The target is an iron (metal) dependent repressor of the DtxR family, from Sharpea; the sequence shown may be one domain of it. Repressors of this family are metal-sensing proteins that switch genes off by binding DNA.

Target sequence: MEERHLTESEEDYLESVLMITKEKGVCHSVDIVNHLQHRKSSVSVALSKLEEKGYLRKEGRDIILSDAGMKAAMHVYERHLFFKNTLMELGIDENQAEEEACAIEHDISDDTFRRIQARVQELRGEQ

The site combines three surfaces of the target. One is a helix end running into a loop, from L18 through T21, K22, E23 and K24 to G25 and V26. The second is a strand, I63 to L65, with S66 just beyond it. The third is a helix carrying D67, M70, K71, M74, Y77 and E78, with Q121 nearby. It is a mixed surface: greasy patches ringed by charge.

The binder is a nanobody, numbered here sequentially along its chain.

Starting binder: QVQLVESGGGLVQPGGSLRLSCAASGSIEKYPAIGWYRQAPGKQRELVAHIVGRVNTFYADSVKGRFTISRDNAKNTVYLQMNSLKPEDTAVYYCNEVRPRGYGDEDYVDEKYSSWGQGTQVTVSS

Computed backbone of the complex, before any changes:
């Protein structure tokens, strides 16, 4: 609870590991380079810092989220999916919805996100 | 929408083994995050183990070293190998996706927004 000092960049890395793992079964650093379009040196530094903080570990070339890393990645991914799906429901094409969801998910506080999410689900008749 | 069907439960003696199967279909993700949960009579449903991708696993402390979660994507199936079973493992076991909404102050699956299958009964008794 008390160790939630992740930057937006760090959250993007953790989310990327999760998304790549779901798509390819395992995540390697080159996948992150390709996914985020960041330089290899930047990715290497970011991964080492996240490992030092206990959010992931490296097993050979495999990059594996810890329990804390999984919780953080799932939290960011929840925002991503919510905004992407809501934008598509409004008629925005998938590629644009993906890009705009990525932009929005970092600009809204958690409290604001949860209020929006609850209201939208209430209006859809979801509980 | 992902369809998940649990099987493999049964009656075993303490110290015995069972392997549960979670057959998945309809997922748009190649390696969805799948968890095994259990609910004993009079208790809340609890996460037992989950797997993301091929190797990213988590286990509840109560089952570490005794249970192993694994995935065979050729069969679209996630397994829970349960060894050294104890009477306290008696429960209905369910599989479900590990959903992002369950990661706030509430854990892994928000039951308000999830559907559950029939589950598979595991009974450990002499």
């Amino acid at each position: 609870m008390e160790e939630r000092h992740l930057t937006e960049s760090e959250e993007d890395y953790l989310e990327s590991v999760l998304m790549i793992t779901k798509e390819k079964g395992v995540c390697h650093s080159v996948d992150i380079v390709n996914h985020l379009q960041h330089r290899k040196s930047s990715v290497s530094v970011a991964l080492s810092k996240l490992e030092e903080k206990g959010y992931l570990r490296k097993e050979g070339r495999d990059i594996i989220l810890s329990d804390a890393g999984m919780k953080a990645a799932m939290h960011v991914y929840e925002r991503h999916l919510f905004f992407k799906n809501t934008l598509m429901e409004l008629g925005i094409d998938e590629n644009q919805a993906e890009e705009e969801a990525c932009a929005i998910e970092h600009d809204i506080s958690d409290d604001t996100f949860r209020r929006i999410q609850a209201r939208v689900q209430e209006l859809r008749g979801e509980q | 929408q992902v369809q998940l069907v649990e099987s493999g439960g049964g009656l075993v003696q303490p110290g015995g083994s069972l392997r549960l199967s979670c057959a998945a279909s309809g997922s748009i993700e190649k390696y969805p995050a799948i968890g095994w949960y259990r609910q004993a009579p009079g208790k809340q449903r609890e996460l037992v183990a989950h797997i993301v991708g091929r190797v990213n696993t988590f286990y509840a402390d109560s089952v570490k070293g005794r249970f192993t979660i694994s995935r065979d994507n050729a069969k679209n199936t996630v397994y829970l190998q349960m060894n050294s079973l104890k009477p306290e493992d008696t429960a209905v076991y369910y599989c479900n996706e590990v959903r992002p909404r369950g990661y706030g102050d509430e854990d892994y699956v928000d039951e308000k927004y999830s559907s559950w299958g029939q589950g598979t009964q595991v009974t450990v008794s002499s």

In the starting model, the binder's Y31 in CDR1 lies against the target's K22 to G25, and its backbone hydrogen-bonds with the backbone of K22. E29, also in CDR1, pairs with K22. In CDR2, R54 holds G25 and the backbone of K24, while V52, V55, N56 and F58 cover the strand and the helix beside it. CDR3 adds P100, Y103 and Y108 along that helix. Everything here, structures and outcomes alike, is computed: binding is predicted from how a model rates the interface, and nothing has been measured. The starting design is the first reference.

Would the F58->N variant be a stronger or a weaker candidate for binding the target? Weaker, it seems, by a plain margin in the prediction, so the reference stays. F58 sits in CDR2, its ring resting on the target's D67. N58 makes only faint contact with D67 and M70, and the modelled pose shifts: E29 loses its salt bridge with K22, and Y31 loses its hold on the same lysine. V52 gains contact with L18 and K22. A likely reason is that the smaller asparagine does not replace the ring's contact in this pose.

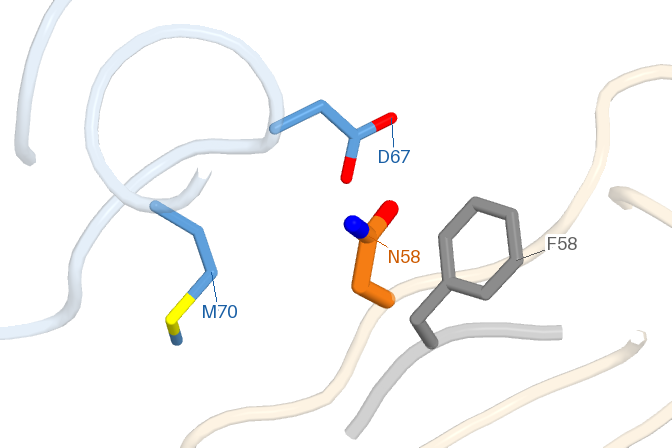
Close-up of F58->N at the target's D67 and M70, with the old side chain in gray, the new one in orange and the target's residues in blue. The close-ups each come from a single predicted structure, whose polar contacts are dashed; the text follows the consensus of the predictions, so the two can differ.

If it isn't too much trouble, could you say whether Y31->H + N56->V is likely to hurt the interaction with the target? Yes, it likely hurts it, and by a large margin; the reference is unchanged. The model finds no placement it trusts, so there are no new contacts to read. Before, Y31 covered the target's K22 to G25, and N56 in CDR2 touched I64 while its side chain hydrogen-bonded to the backbone of L65. Valine cannot make that side-chain hydrogen bond, which may be part of the loss, but the two substitutions are not separated.

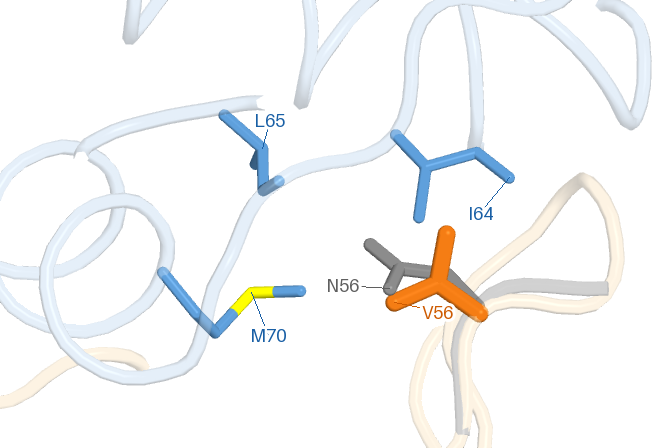
Close-up of N56->V, laid onto the earlier design's pose, with the target's I64, L65 and M70.

With respect to the target, is the G53->A + V55->M variant predicted to bind more tightly than the reference? No; binding is predicted to be far weaker, and the reference stands. Both residues are in CDR2. G53 only grazes the target's T21 and G25, while V55 rests on I64. With both changed, the model offers no dependable pose. Methionine is still greasy, so lost hydrophobicity is an unlikely cause; the extra bulk at one or both positions may fit poorly.

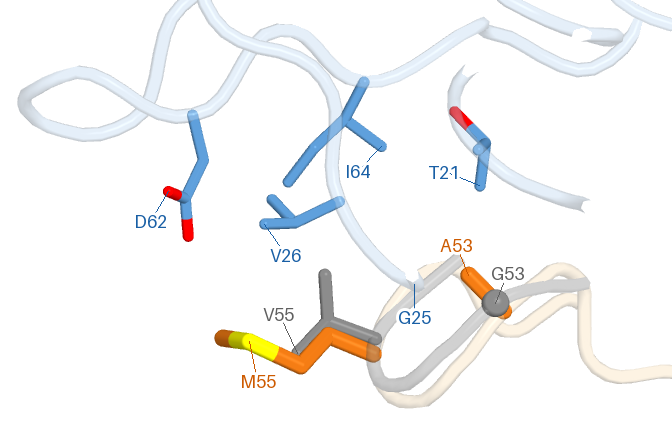
Close-up of V55->M and G53->A, laid onto the earlier design's pose, with the target's T21, G25, V26, D62 and I64.

Judge the Y31->L variant: does predicted binding to the target drop? Yes, it drops a long way, and the reference is kept. This substitution stands alone, so the result belongs to position 31. The tyrosine lay across the target's K22, E23, K24 and G25; with leucine, the model no longer settles on a binding mode. Leucine is greasy but smaller and has no aromatic ring, so it probably cannot cover that stretch as tyrosine does.

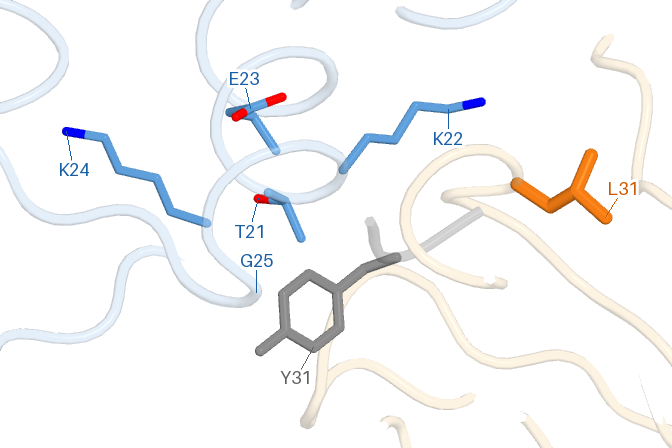
Close-up of Y31->L, laid onto the earlier design's pose, with the target's T21, K22, E23, K24 and G25.

Would the Y31->R + Y103->N variant be a stronger or a weaker candidate for binding the target? Weaker, it seems, and by a large predicted margin, leaving the reference in place. Once more no reliable pose emerges. Two tyrosine contacts are at stake: Y31 on the target's K22 to G25, and Y103 of CDR3 on K71. Arginine would bring positive charge towards K22 and K24, a plausible source of repulsion, though the loss of Y103 could matter as well.

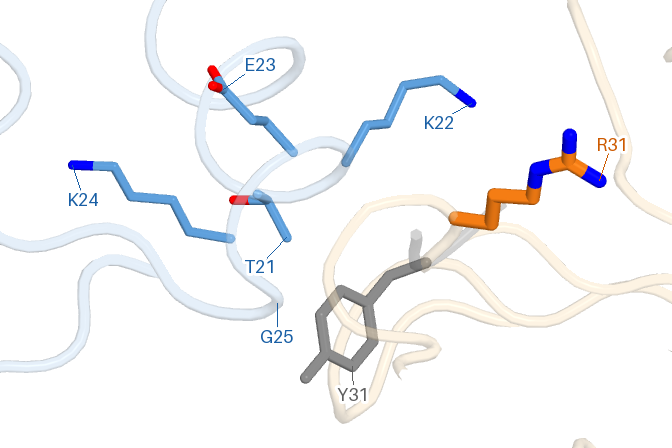
Close-up of Y31->R with the target's T21, K22, E23, K24 and G25.

Could you say, if it's no trouble, whether Y31->R + V98->L is likely to hurt the interaction with the target? Yes, it likely hurts it, again badly, and the reference does not move. V98, in CDR3, makes only slight contact with the target's M74, whereas Y31 has broad contact around K22. No trustworthy pose is predicted. The same charge clash with the target's lysines is a reasonable guess, but V98->L came along too, so arginine is not proven to be the sole cause.

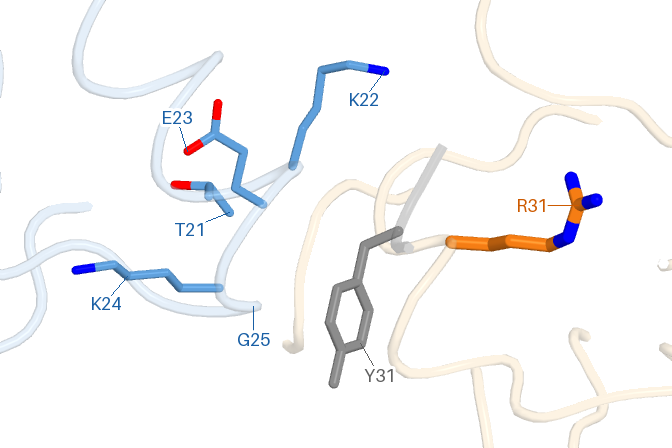
Close-up of Y31->R, here from the variant that also carries V98->L, with the target's T21, K22, E23, K24 and G25.

With respect to the target, is the N56->Q + K112->E variant predicted to bind more tightly than the reference? Yes, it is predicted to bind more tightly, by a plain margin, and it becomes the new reference. Q56 still hydrogen-bonds through its side chain to the backbone of the target's L65, and now touches L65 and M70 as well as I64. In CDR3, K112 had held the target's Q127; E112 makes no steady contact. V55 also loses I64. Glutamine keeps the amide on a longer chain, which may explain the added reach, but the gain belongs to the pair.

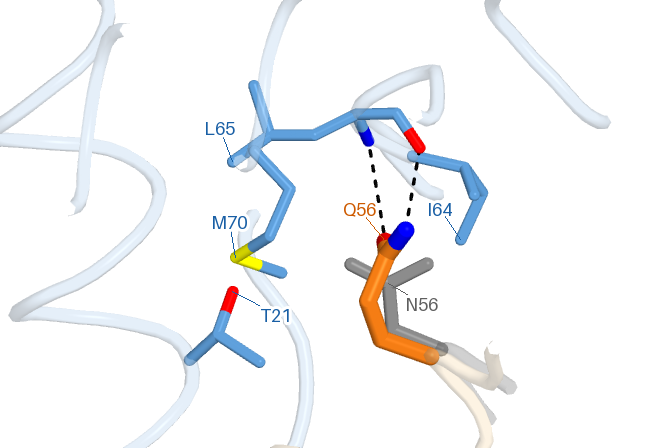
Close-up of N56->Q with the target's T21, I64, L65 and M70.

Judge the V52->T + V55->T variant: does predicted binding to the target drop? Yes, it drops sharply, so the reference carrying Q56 and E112 remains. In that reference, V52 rests on the target's M70 and V55 has no steady contact. The variant gets no confident placement. Threonine is close to valine in size but more polar, so it may suit a greasy neighbour such as M70 less well. Which of the two changes matters more is not resolved.

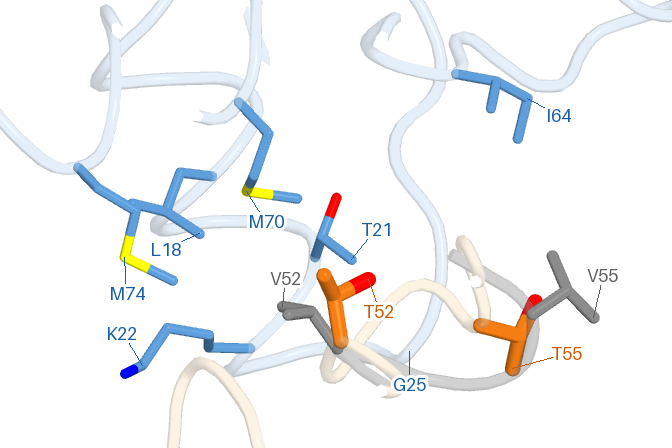
Close-up of V52->T and V55->T, laid onto the earlier design's pose, with the target's L18, T21, K22, G25, I64, M70 and M74.

Would the E29->S variant be a stronger or a weaker candidate for binding the target? Stronger, it seems, by a plain predicted margin, and it becomes the reference. That may surprise, since E29 had a salt bridge with the target's K22 and S29 scarcely meets that lysine. Y31 also loses its contact with E23. Elsewhere, though, F58 now rests on M70, and the binder's K64 forms a salt bridge with D67. Those new contacts may repay the lost one.

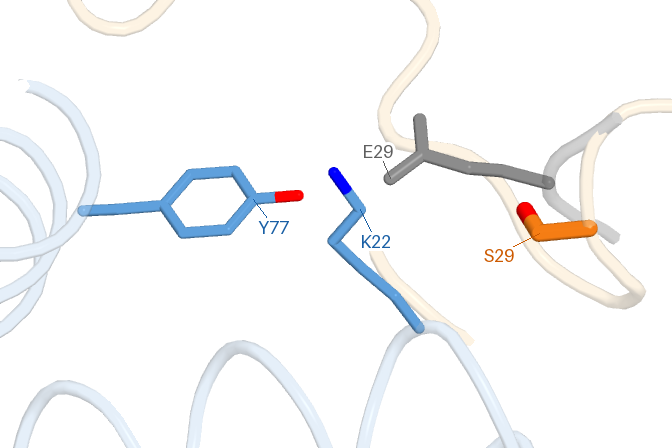
Close-up of E29->S with the target's K22 and Y77.

Is V52->T + Y113->F, if you don't mind saying, likely to hurt the interaction with the target? Yes, it likely hurts it, and heavily; the reference with S29 stays. V52 had been packed on the target's T21 and M70, and Y113 of CDR3 hydrogen-bonded to Q121. The model cannot place the variant with confidence. Phenylalanine lacks the hydroxyl needed for a side-chain hydrogen bond, and threonine is more polar than valine; either could contribute.

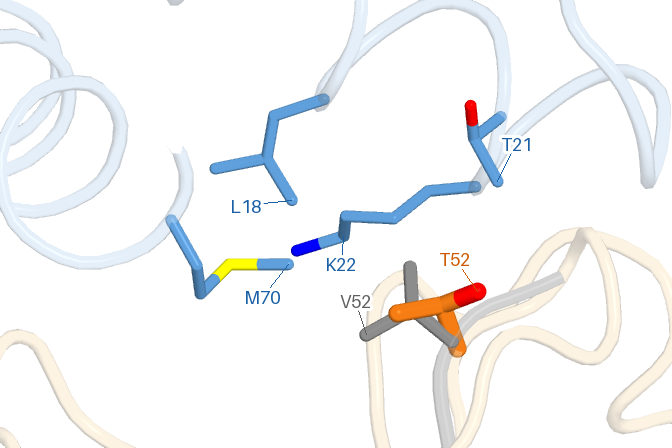
Close-up of V52->T, laid onto the earlier design's pose, with the target's L18, T21, K22 and M70.

With respect to the target, is the R101->H + Y103->V variant predicted to bind more tightly than the reference? No; binding is predicted to be far weaker, and the reference holds. Both positions are in CDR3. R101 had lain against the target's E78 and hydrogen-bonded to Q121; H101 has no steady contact. Y103 had spanned M70, K71 and M74; V103 keeps only M70. H50 and F58 also let go of M70, and K64 loses D67, while S29 gains K22. The shorter side chains probably reach less of the helix.

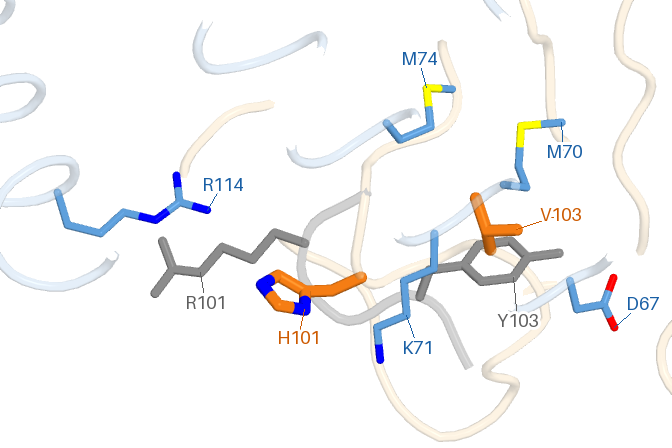
Close-up of Y103->V and R101->H, with the old binder laid onto the new pose and the target's D67, M70, K71, M74 and R114.

Judge the R101->E + G104->F variant: does predicted binding to the target drop? Yes, it drops plainly, and the reference is retained. E101 still lies against the target's E78, but the hydrogen bond to Q121 is gone. F104 finds no steady contact, where G104 had merely brushed K71. Q56 gains contact with L65. Setting a glutamate beside the target's own glutamate puts like charges together, a probable cost, although F104 may share the blame.

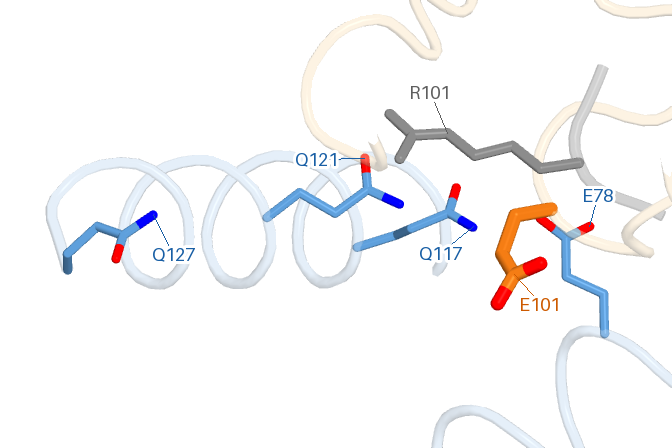
Close-up of R101->E with the target's E78, Q117, Q121 and Q127.

Would the F58->N + Y103->F variant be a stronger or a weaker candidate for binding the target? Weaker, it seems, by a large predicted margin; the reference is untouched. N58 does well by its contacts, hydrogen-bonding to the backbone of the target's L65 and S66 and to D67. But F103 loses all steady contact with M70, K71 and M74, the pose shifts, and Y31 gives up K22 and K24. V52 gains L18 and K22, and V55 gains V26. The lost tyrosine contacts probably outweigh these gains, though the contacts do not show why so similar a ring fails to hold on.

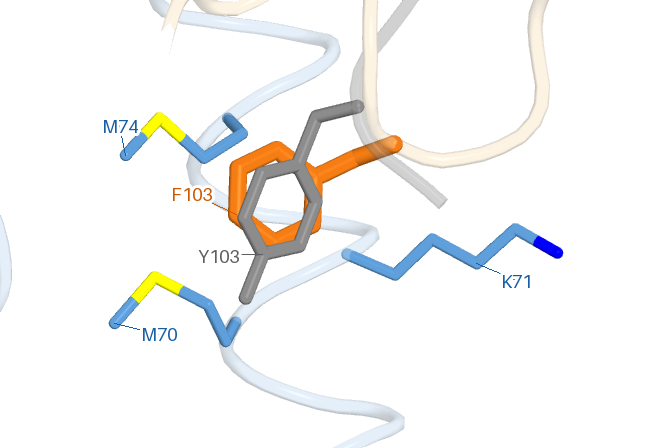
Close-up of Y103->F with the target's M70, K71 and M74.

Is P32->A + F58->N, would you say, likely to hurt the interaction with the target? No, it should actually help, by a plain predicted margin, and this variant becomes the reference. P32 in CDR1 had only skimmed the target's K22, and A32 has no steady contact. N58 hydrogen-bonds to the backbone of S66 and to D67, and touches M70. Y31 regains E23 but loses its backbone hydrogen bond with K22; V52 trades M70 for L18 and K22. Asparagine's polar amide probably suits this polar corner. Still, the same residue did not help alone in the starting design, so the credit stays with the pair in this context.

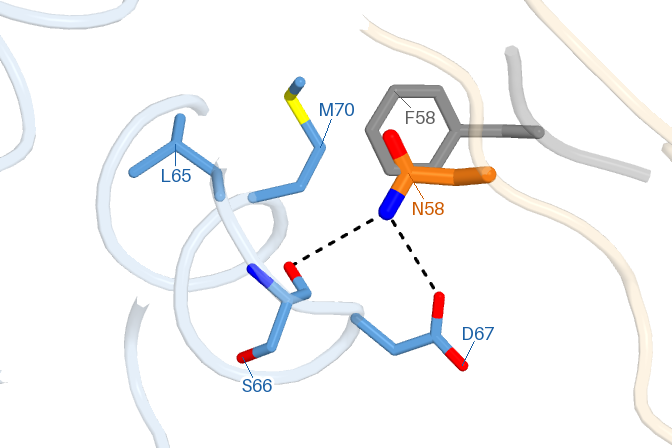
Close-up of F58->N, here from the variant that also carries P32->A, with the target's L65, S66, D67 and M70.

With respect to the target, is the S29->T + Q56->Y variant predicted to bind more tightly than the reference? No; binding is predicted to be far weaker, and the reference is kept. S29 has only a light touch on the target's K22. Q56 does more, covering I64, L65 and M70 and hydrogen-bonding to the backbone of L65. No pose for the variant can be trusted. Tyrosine lacks the amide and is much bulkier, so it may fit badly there, but S29->T is not ruled out as a contributor.

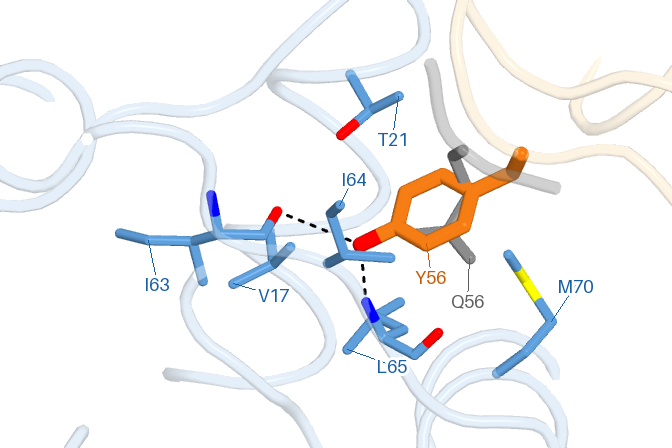
Close-up of Q56->Y with the target's V17, T21, I63, I64, L65 and M70.

Judge the G104->F variant: does predicted binding to the target drop? Yes, it drops by a large margin, and the reference stands. Counting contacts would mislead here. F104 lies against the target's K71, M74, H75 and E78, and P100 gains L81; the only listed loss is N58's contact with M70. The contacts do not explain the result. A bulky side chain in place of glycine may strain the CDR3 loop, but that is only a guess.

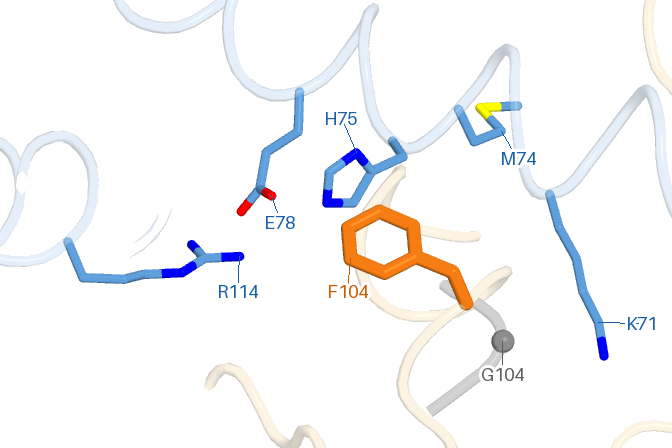
Close-up of G104->F with the target's K71, M74, H75, E78 and R114.

The overall best is therefore the variant carrying E29->S + P32->A + N56->Q + F58->N + K112->E, predicted to be far better than the starting design.

Final binder: QVQLVESGGGLVQPGGSLRLSCAASGSISKYAAIGWYRQAPGKQRELVAHIVGRVQTNYADSVKGRFTISRDNAKNTVYLQMNSLKPEDTAVYYCNEVRPRGYGDEDYVDEEYSSWGQGTQVTVSS

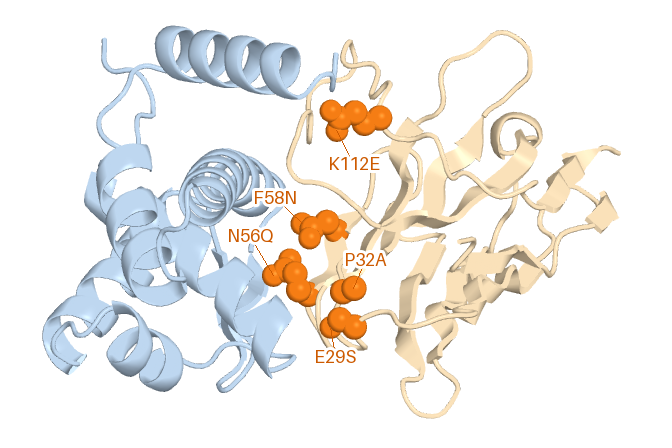
The whole final complex, with the target in pale blue, the binder in pale orange, and the side chains that differ from the start as orange spheres.

What, then, does this target want from a binder, as far as the predictions favor anything? Around the target's K22 to G25, they favor an aromatic tyrosine at 31: leucine alone fails badly, and histidine and arginine fail in company. R54, never varied, grips G25 and the backbone of K24 and looks worth keeping. Position 29 does not need its acid, since serine does better despite the lost salt bridge.

Over the strand, position 56 favors a side chain that can hydrogen-bond to the backbone of L65 and also reach M70. Glutamine does both in the best design, while valine and tyrosine appear only in failed pairs. Valine looks safest at 52 and 55, though every change there was made in a pair. Near S66 and D67, asparagine at 58 can work, but its value depends on the rest of the binder. K64 adds a fitting positive charge opposite D67.

Along the helix, Y103 and R101 are best left alone: a broad aromatic ring suits M70, K71 and M74, and a positive, hydrogen-bonding side chain suits E78 and Q121. Their replacements all lost, always alongside another change. Avoid acid beside E78, extra positive charge near K22 and K24, and bulk at G104, where phenylalanine alone is predicted to cost a great deal even while adding contacts.